Client: The target is a (2Fe-2S) ferredoxin domain-containing protein from Alphaproteobacteria, with this sequence: MSEKPIKRVKADWAEVVLVCRKCSKKLKGGFGENGDQKLAKALRRALGAKGAGRKAASGVIEVDCLDVCPKGAVVAVRASAPGDWAVVPRGATISAVIESLGLAER

The starting binder is this nanobody: QVQLVESGGGVVQPGRSLRLSCAASGFTFDGIEMGWYRQAPGKQRELVASIYIRGGRTYYADSVKGRFTISRDNSKNTMYLQMNSLKPEDTAVYYCAKLFYSKSTGLYLVWGQGTQVTVSS

The two are predicted to dock like this:
């Protein structure tokens, strides 16, 4: 009898941002230059993560409901500071989101 | 090369107004966002306001909402910050800045040299 081992895959992610999927779905966009992008998409573009998968420097992952459910906003969490959740209002600039989450070098 | 040059700072009494300008060059305007940041003595830099250059959508820190207005004139490659009802706590060096991404350094800001705003009686 043999068991399949737990294998490993290397990824370059140094940071992970979690974004509430339900919040994003309710807003139907609201971010990016034209206001038509979901927050996760706008963040991936800003962080150089679009299309990069495990080779990006940061991962942006949509997750199931985080049980805050704000009106007109999306909950986002920087995984390295998991107790400090941001409620990001519709239309926030990506600079404001990055500053609020502490994602850019100070 | 990217250049950002701030102007319009000065010393004013509380309740007065100032208008800052940021002349920008050396990068593509498409899909870009710029912002005003400030740093008071002994404090960390904070984002004050930001704007999407093409679409004009804006965001403000709570501490300046209703008093400050960011704008731009794309024909002049210039961003502005109108600062009304100035308070002593607005005293800081004000910088315009642009976020960039590099694979080697990650996210970083390119700064202008800054312009001093001092609000005191």
């Amino acid at each position: 009898m043999s068991e399949k081992p737990i294998k490993r895959v290397k990824a370059d992610w140094a940071e992970v941002v979690l974004v509430c999927r339900k919040c994003s779905k309710k807003l139907k966009g609201g971010f990016g230059e034209n206001g038509d992008q979901k927050l996760a998409k706008a963040l991936r573009r800003a962080l150089g993560a679009k299309g990069a998968g495990r080779k990006a420097a940061s991962g942006v992952i949509e997750v199931d409901c985080l049980d805050v459910c704000p009106k007109g906003a999306v909950v986002a969490v920087r995984a390295s500071a998991p107790g400090d959740w941001a409620v990001v209002p519709r239309g926030a600039t990506i600079s404001a989101v990055i500053e609020s989450l502490g994602l850019a070098e100070r | 090369q990217v250049q950002l040059v701030e102007s319009g700072g000065g010393v004013v009494q509380p309740g007065r107004s100032l208008r800052l300008s940021c002349a920008a060059s050396g990068f593509t305007f498409d899909g870009i966002e710029m912002g005003w940041y400030r740093q008071a003595p002994g404090k960390q830099r904070e984002l004050v306001a930001s704007i999407y250059i093409r679409g004009g959508r804006t965001y403000y820190a709570d501490s300046v909402k209703g008093r400050f207005t960011i704008s731009r004139d794309n024909s002049k490659n210039t961003m502005y910050l109108q600062m009304n009802s100035l308070k002593p706590e607005d005293t800081a060096v004000y910088y315009c800045a642009k976020l960039f991404y590099s694979k080697s350094t990650g996210l970083y800001l390119v700064w202008g040299q800054g312009t001093q705003v001092t609000v005191s009686s």

Consultant: All the structures and binding effects we discuss are predicted by computation, not measured in a laboratory.

Client: Numbering sequentially along each chain, the first variant combines p.Arg57Gly in the binder's CDR2 loop with p.Thr105Ile in CDR3. How does it fare?

Consultant: The calculation favors it, making it the best design so far. Arg57 hydrogen-bonds to the backbone of target Gly30, Gly32 and Gly91, whereas Gly57 only grazes target Gly91 and Thr93. Neither residue at 105 makes a lasting contact. Binder Leu47 gains packing against target Ser95, and binder Tyr52 against target Ile94, while some other contacts go. Removing the long arginine may let the binder settle differently, but neither substitution is tested alone.

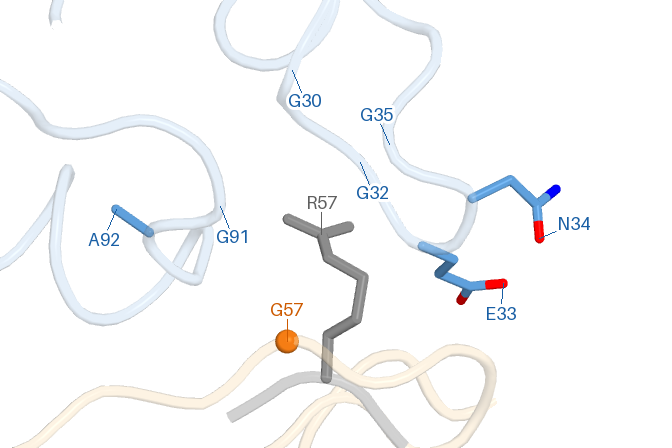
The p.Arg57Gly site, with the old side chain in gray, the new residue in orange and target residues, including Gly30, Gly32 and Gly91, in blue. The close-ups each come from a single predicted structure, whose polar contacts are dashed; the text follows the consensus of the predictions, so the two can differ.

Client: With both carried forward, what about p.Glu33Asn in CDR1?

Consultant: It is strongly disfavored. Binder Glu33 lies against target Thr93, Ile94 and Ser95, hydrogen-bonding to the backbone of the last two and to the serine side chain. With asparagine, no reliable binding arrangement is predicted. A carboxylate suits the exposed backbone amides at the start of a helix, and the shorter, neutral asparagine probably cannot take over that role.

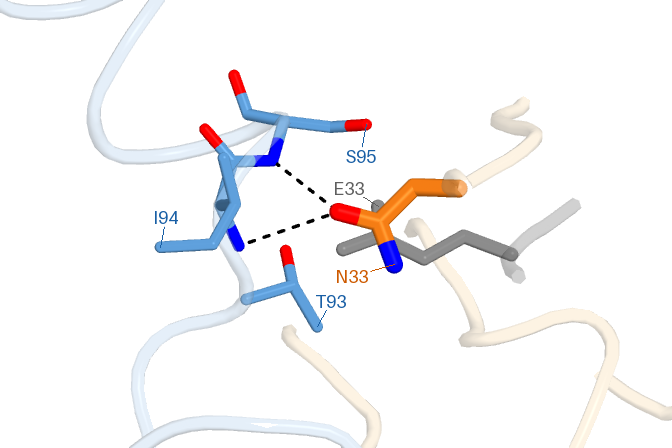
Binder p.Glu33Asn beside target Thr93, Ile94 and Ser95.

Client: And p.Asp30Ser in CDR1 with p.Ile53Glu in CDR2?

Consultant: The calculation disfavors the pair. Neither original residue has a steady contact with the target, nor does Ser30, but Glu53 puts a negative charge near the target's own Glu33. Repulsion is a plausible cause, although an effect of Ser30 cannot be excluded.

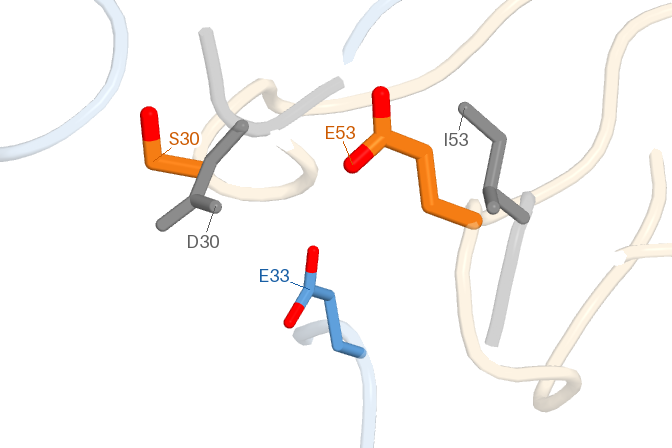
Binder p.Ile53Glu and p.Asp30Ser, shown with target Glu33.

Client: What happens with p.Tyr59Val in CDR2 and p.Leu107Tyr in CDR3?

Consultant: That variant is heavily disfavored. In the best design so far, Tyr59 rests on target Thr93 and Ala96, and Leu107 on target Ala46 and Ile98. The variant cannot be placed on the target with confidence. Valine may offer too little surface, or tyrosine may crowd the helical residues that leucine fits against.

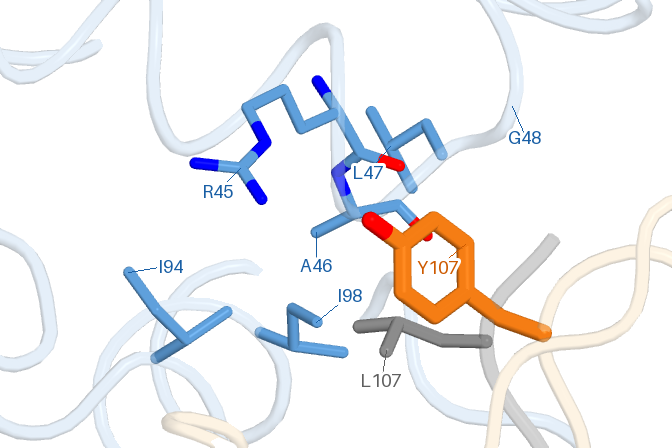
Binder p.Leu107Tyr, overlaid on the earlier design's pose, near target Ala46, Leu47, Ile94 and Ile98.

Client: How does p.Ile32Asn in CDR1 do on its own?

Consultant: It is disfavored. Binder Ile32 only brushes target Glu33, yet the asparagine variant has no dependable docking position. So light a contact does not explain the result; perhaps isoleucine helps shape the loop that presents binder Glu33.

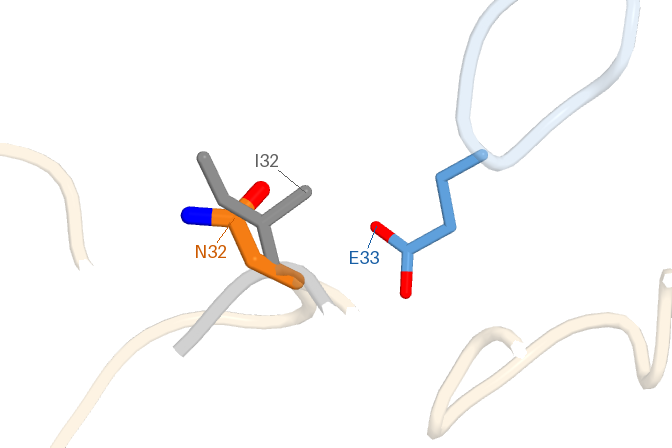
Binder p.Ile32Asn next to target Glu33.

Client: Next is p.Tyr52Thr in CDR2 together with p.Leu107Val in CDR3.

Consultant: The calculation is about neutral, so the best design so far stays. Tyr52 covers target Gly32, Glu33, Thr93 and Ile94, with hydrogen bonds to the backbone of Gly32 and Ile94. Thr52 touches only target Glu33 and hydrogen-bonds to it, as do the backbones of binder Ile53 and Arg54, though Arg54 loses its salt bridge there. Val107 trades target Ala46 and Ile98 for Leu47, Ala104 and a backbone hydrogen bond with Glu105. Gains and losses appear to cancel.

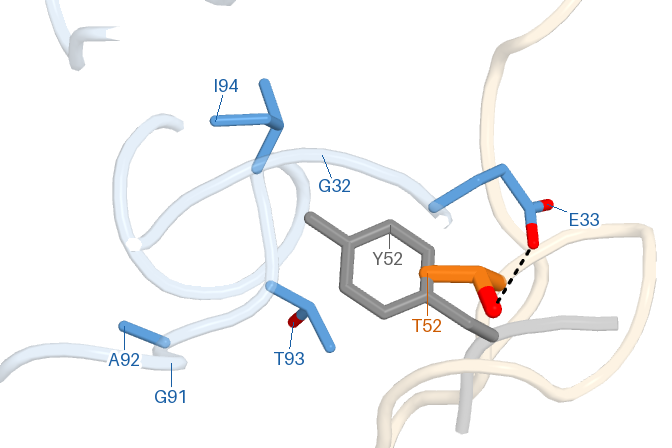
Binder p.Tyr52Thr among target Gly32, Glu33, Thr93 and Ile94.

Client: What does p.Phe29Asp in CDR1 do?

Consultant: It is favored by the calculation and joins the best design so far. Neither phenylalanine nor aspartate steadily touches the target here, and the contact gained is elsewhere, between binder Leu107 and target Ile94. Any benefit is presumably indirect, perhaps through loop shape.

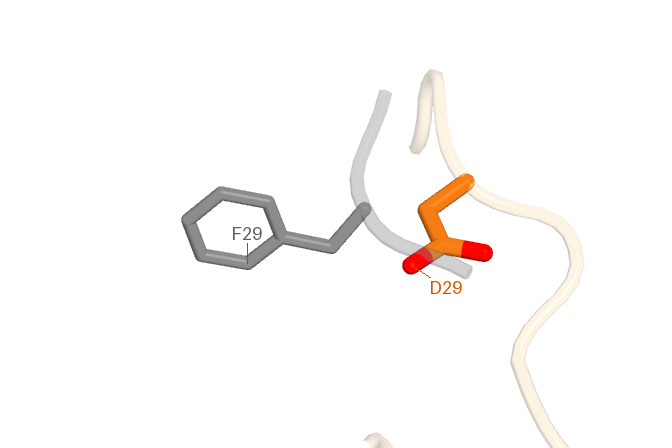
Binder p.Phe29Asp, with no target residue close enough to draw.

Client: And p.Leu109Ser in CDR3?

Consultant: This is favored too, and is carried forward. Position 109 has no stable target contact before or after. Elsewhere, binder Ser50 gains a hydrogen bond to target Ser95 and binder Tyr101 meets target Ala46, while binder Glu33 and Leu107 lose their packing against target Ile94. The small polar residue may let CDR3 shift, but the contacts give no clear cause.

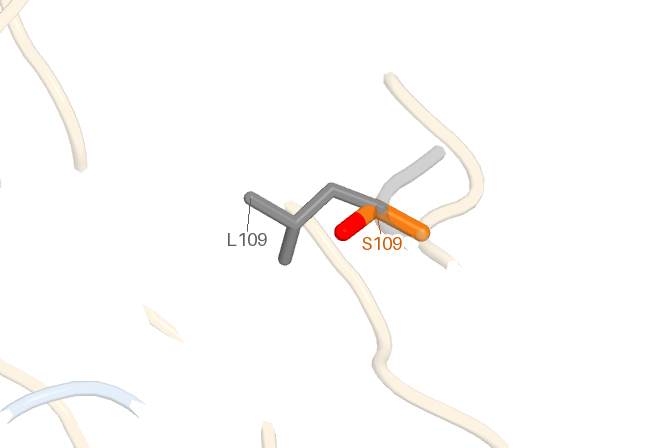
Binder p.Leu109Ser, with no target residue within drawing range.

Client: What about two CDR2 substitutions, p.Arg54Ile and p.Tyr59Asn?

Consultant: The calculation strongly disfavors them. At this stage Arg54 hydrogen-bonds to target Asn34 and Tyr59 leans on target Ala96, while the variant yields no trustworthy complex. Isoleucine's side chain cannot make that hydrogen bond, and asparagine lacks tyrosine's broad ring, so either loss could matter.

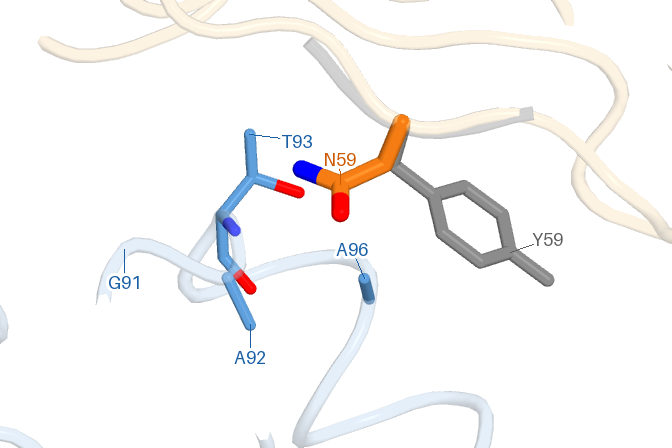
Binder p.Tyr59Asn, superimposed on the earlier design's pose, with target Gly91, Ala92, Thr93 and Ala96.

Client: How about p.Tyr101Trp with p.Gly106Asp, both in CDR3?

Consultant: They are disfavored by a wide margin. Trp101 keeps tyrosine's contacts with target Arg45 and Ala46 and adds Ile94, while Asp106, like glycine, only skims target Arg45 and Gly48. However, binder Leu107 loses a backbone hydrogen bond with target Ala46, and binder Glu33 trades packing on target Thr93 for Ile94. The larger ring or the loss of a flexible glycine may distort the loop.

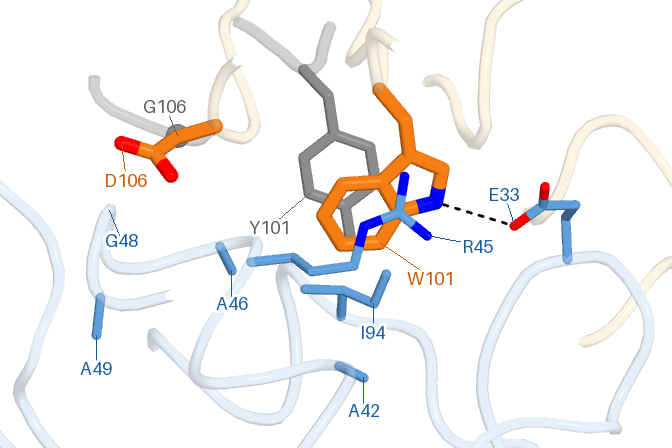
Binder p.Tyr101Trp and p.Gly106Asp near target Arg45, Ala46, Gly48 and Ile94.

Client: What if the only substitution is p.Gly106Ala?

Consultant: The calculation disfavors it. Gly106 lightly touches target Arg45, Ala46 and Gly48, whereas alanine packs against target Leu47. Meanwhile binder Ile32 loses its packing with target Glu33, and binder Arg45 comes near the similarly charged target Arg106. Both replacements of this glycine fare poorly, suggesting that its small size or backbone freedom matters.

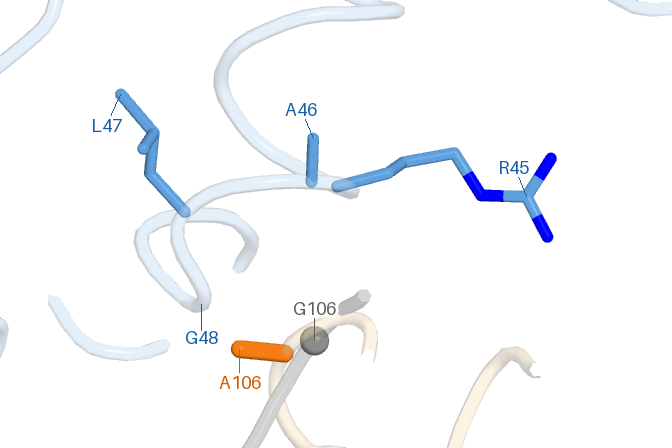
Binder p.Gly106Ala alongside target Arg45, Ala46, Leu47 and Gly48.

Client: And at the neighboring position, p.Leu107Arg?

Consultant: It is neither favored nor disfavored, so leucine stays. Arginine preserves the packing and backbone hydrogen bond with target Ala46, adds contact with target Ile98 and bonds to the backbone of target Ala104. Against that, hydrogen bonds from binder Ser50 to target Ser95 and from binder Tyr52 to target Ala92 disappear. Arginine's long aliphatic stem can probably stand in for leucine.

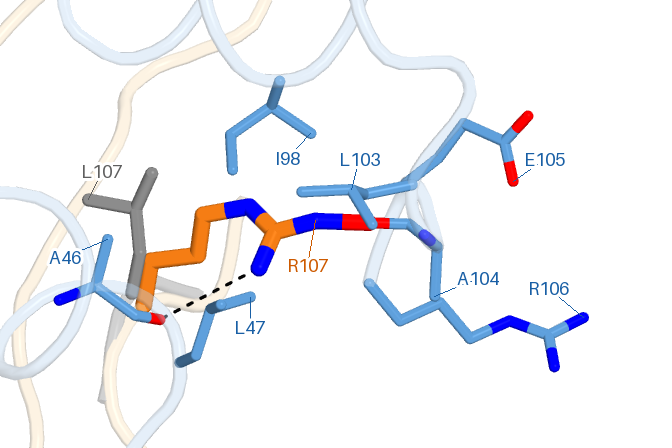
Binder p.Leu107Arg with target residues including Ala46, Ile98 and Ala104.

Client: What comes of p.Tyr59Leu in CDR2 plus p.Tyr101Phe in CDR3?

Consultant: The pair is strongly disfavored. Tyr59 sits against target Ala96 and Tyr101 against target Arg45 and Ala46; with both replaced, the binder's placement becomes uncertain. Every variant that replaces Tyr59 fares this badly, which hints that its ring matters, but each also carries another substitution.

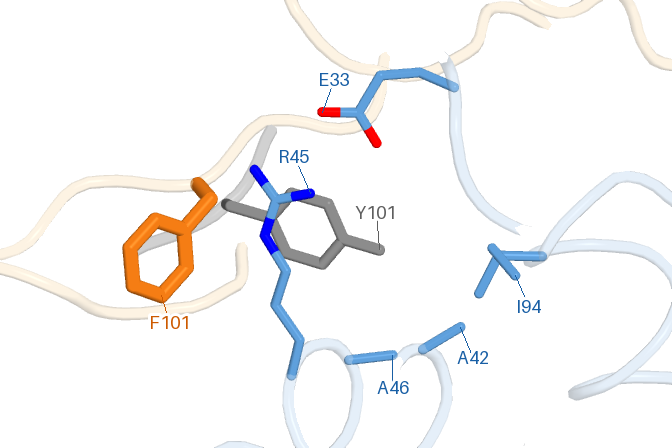
Binder p.Tyr101Phe, overlaid on the earlier design's pose, near target Arg45, Ala46 and Ile94.

Client: And p.Tyr52Phe in CDR2 plus p.Tyr101Ile in CDR3?

Consultant: The calculation favors this variant, which becomes the best design so far. Phe52 gives up tyrosine's hydrogen bonds to the backbone of target Ala92 and Ile94 and packs against those residues instead, still covering target Gly32, Glu33 and Thr93. Ile101 keeps target Arg45 but lets go of Ala46. Binder Glu33 and Leu107 regain packing with target Ile94, though Glu33 loses it with Ser95. The ring at 52 seems to suffice without its hydroxyl, but the credit belongs to the pair.

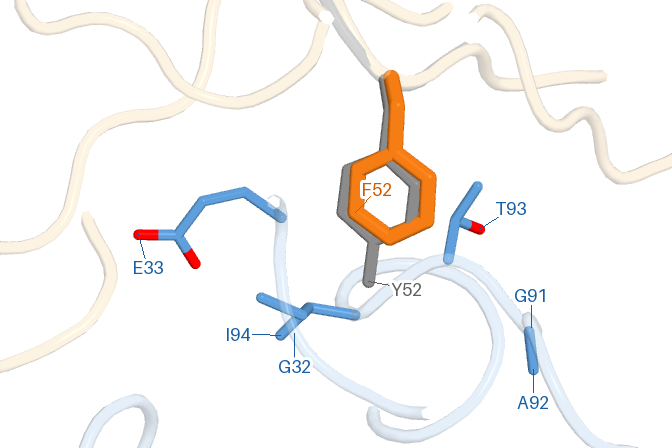
Binder p.Tyr52Phe among target Gly32, Glu33, Ala92, Thr93 and Ile94.

Client: Building on that, what does p.Gly57Leu in CDR2 do?

Consultant: It is disfavored. Glycine just reaches target Thr93, and leucine makes only glancing contact with target Gly91 and Thr93. The contacts say little, but a hydrophobic side chain that finds nowhere to bury itself may cost the loop flexibility for no return.

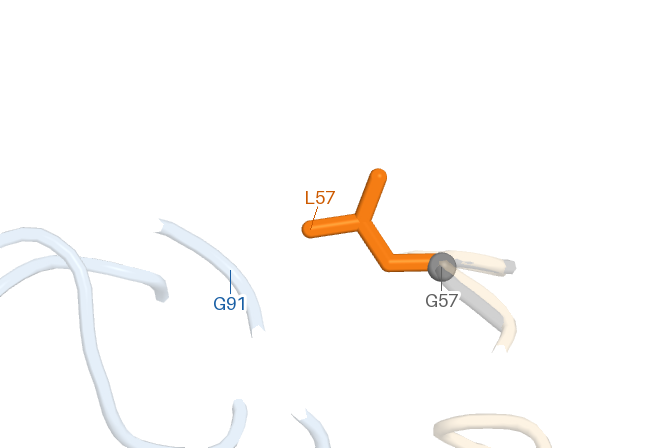
Binder p.Gly57Leu beside target Gly91.

Client: How do p.Ser50Arg and p.Phe52Trp, both in CDR2, fare?

Consultant: The calculation heavily disfavors them. Ser50 hydrogen-bonds to target Thr93 and Ser95, and Phe52 fits against target Gly32, Glu33 and Ala92 through Ile94. No convincing bound arrangement emerges for the variant. Both substitutions add bulk where the fit is already close, so crowding is a likely explanation.

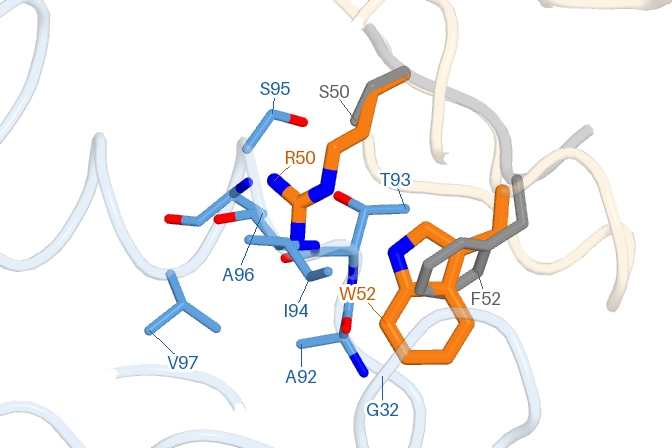
Binder p.Phe52Trp and p.Ser50Arg, superimposed on the earlier design's pose, with target Gly32 and Ala92 through Val97.

Client: What about p.Thr58Val in the same loop?

Consultant: The calculation shows no real preference, and threonine is kept. Either residue makes only marginal contact with target Thr93. The two have similar shapes, so the threonine hydroxyl seems to contribute little here.

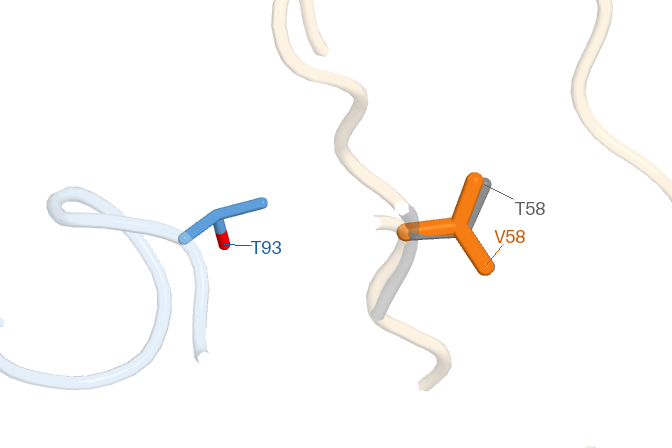
Binder p.Thr58Val near target Thr93.

Client: And p.Glu33Arg in CDR1 with p.Gly57Ile in CDR2?

Consultant: That combination is strongly disfavored. Binder Glu33 hydrogen-bonds to the backbone of target Ile94 and Ser95 and to the Ser95 side chain, and the variant has no reliably predicted position. A positive arginine is a poor match for backbone amides, in keeping with the earlier asparagine result, although isoleucine at 57 may add to the penalty.

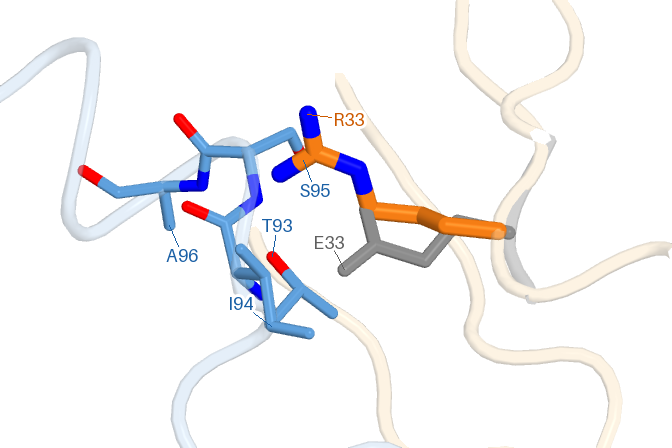
Binder p.Glu33Arg, overlaid on the earlier design's pose, with target Thr93 through Ala96.

Client: What happens with p.Phe52Thr in CDR2 and p.Ile101Gln in CDR3?

Consultant: The calculation disfavors the variant. Phenylalanine's broad packing shrinks to threonine's faint contact with target Gly32 and Thr93. Gln101 still rests on target Arg45 and adds a hydrogen bond to its backbone, while target Glu33 gains a salt bridge with binder Arg54 and a backbone hydrogen bond with binder Gly55. These gains apparently do not repay the lost ring. Since the earlier Thr52 variant comes out neutral, that cost may depend on the accompanying residues.

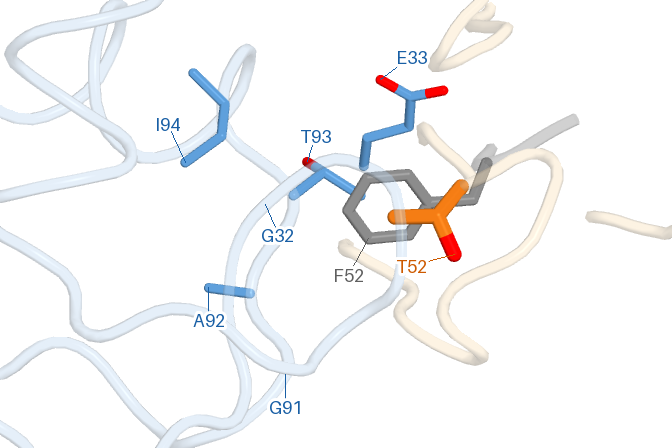
Binder p.Phe52Thr among target Gly32, Glu33 and Gly91 through Ile94.

Client: Which design is best overall?

Consultant: It carries p.Phe29Asp, p.Tyr52Phe, p.Arg57Gly, p.Tyr101Ile, p.Thr105Ile and p.Leu109Ser. The calculation strongly favors it over the starting nanobody, and its interface is predicted with confidence.

Its sequence is: QVQLVESGGGVVQPGRSLRLSCAASGFTDDGIEMGWYRQAPGKQRELVASIFIRGGGTYYADSVKGRFTISRDNSKNTMYLQMNSLKPEDTAVYYCAKLFISKSIGLYSVWGQGTQVTVSS

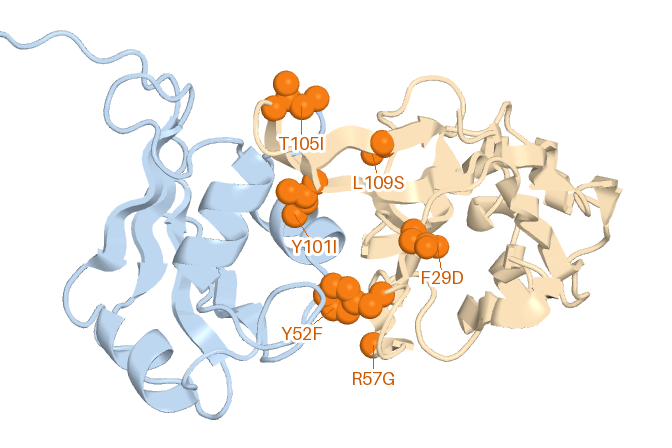
The whole final complex, with the target in pale blue, the binder in pale orange and the side chains that differ from the start as orange spheres.

Client: So what does this target want from a binder?

Consultant: The predictions favor an interface centered on target Thr93 and the helix that follows it. The clearest preference is for glutamate at binder position 33, accepting hydrogen bonds from target Ile94 and Ser95. Around it, the favored design has a small hydroxyl side chain at 50 for target Thr93 and Ser95, a phenyl ring at 52 spanning target Gly32, Glu33 and Ala92 through Ile94, and tyrosine at 59 against target Ala96, although those three positions are tested only in paired substitutions. Binder Leu47 and Leu99, never varied, add packing along that helix.

At the other helix, the predictions favor CDR3 side chains with aliphatic surface: Ile101 against target Arg45, and Leu107 against target Ala46, with arginine tolerated at 107. They also prefer isoleucine at binder position 32 and glycine at 57 and 106, along with Asp29 and Ser109, which seem to act indirectly.

They argue against replacing binder Glu33 or Tyr59, enlarging 50 and 52 together, and probably placing negative charge near target Glu33. Extra contacts alone do not improve predicted binding, so judge each substitution by what the rest of the interface gives up as well.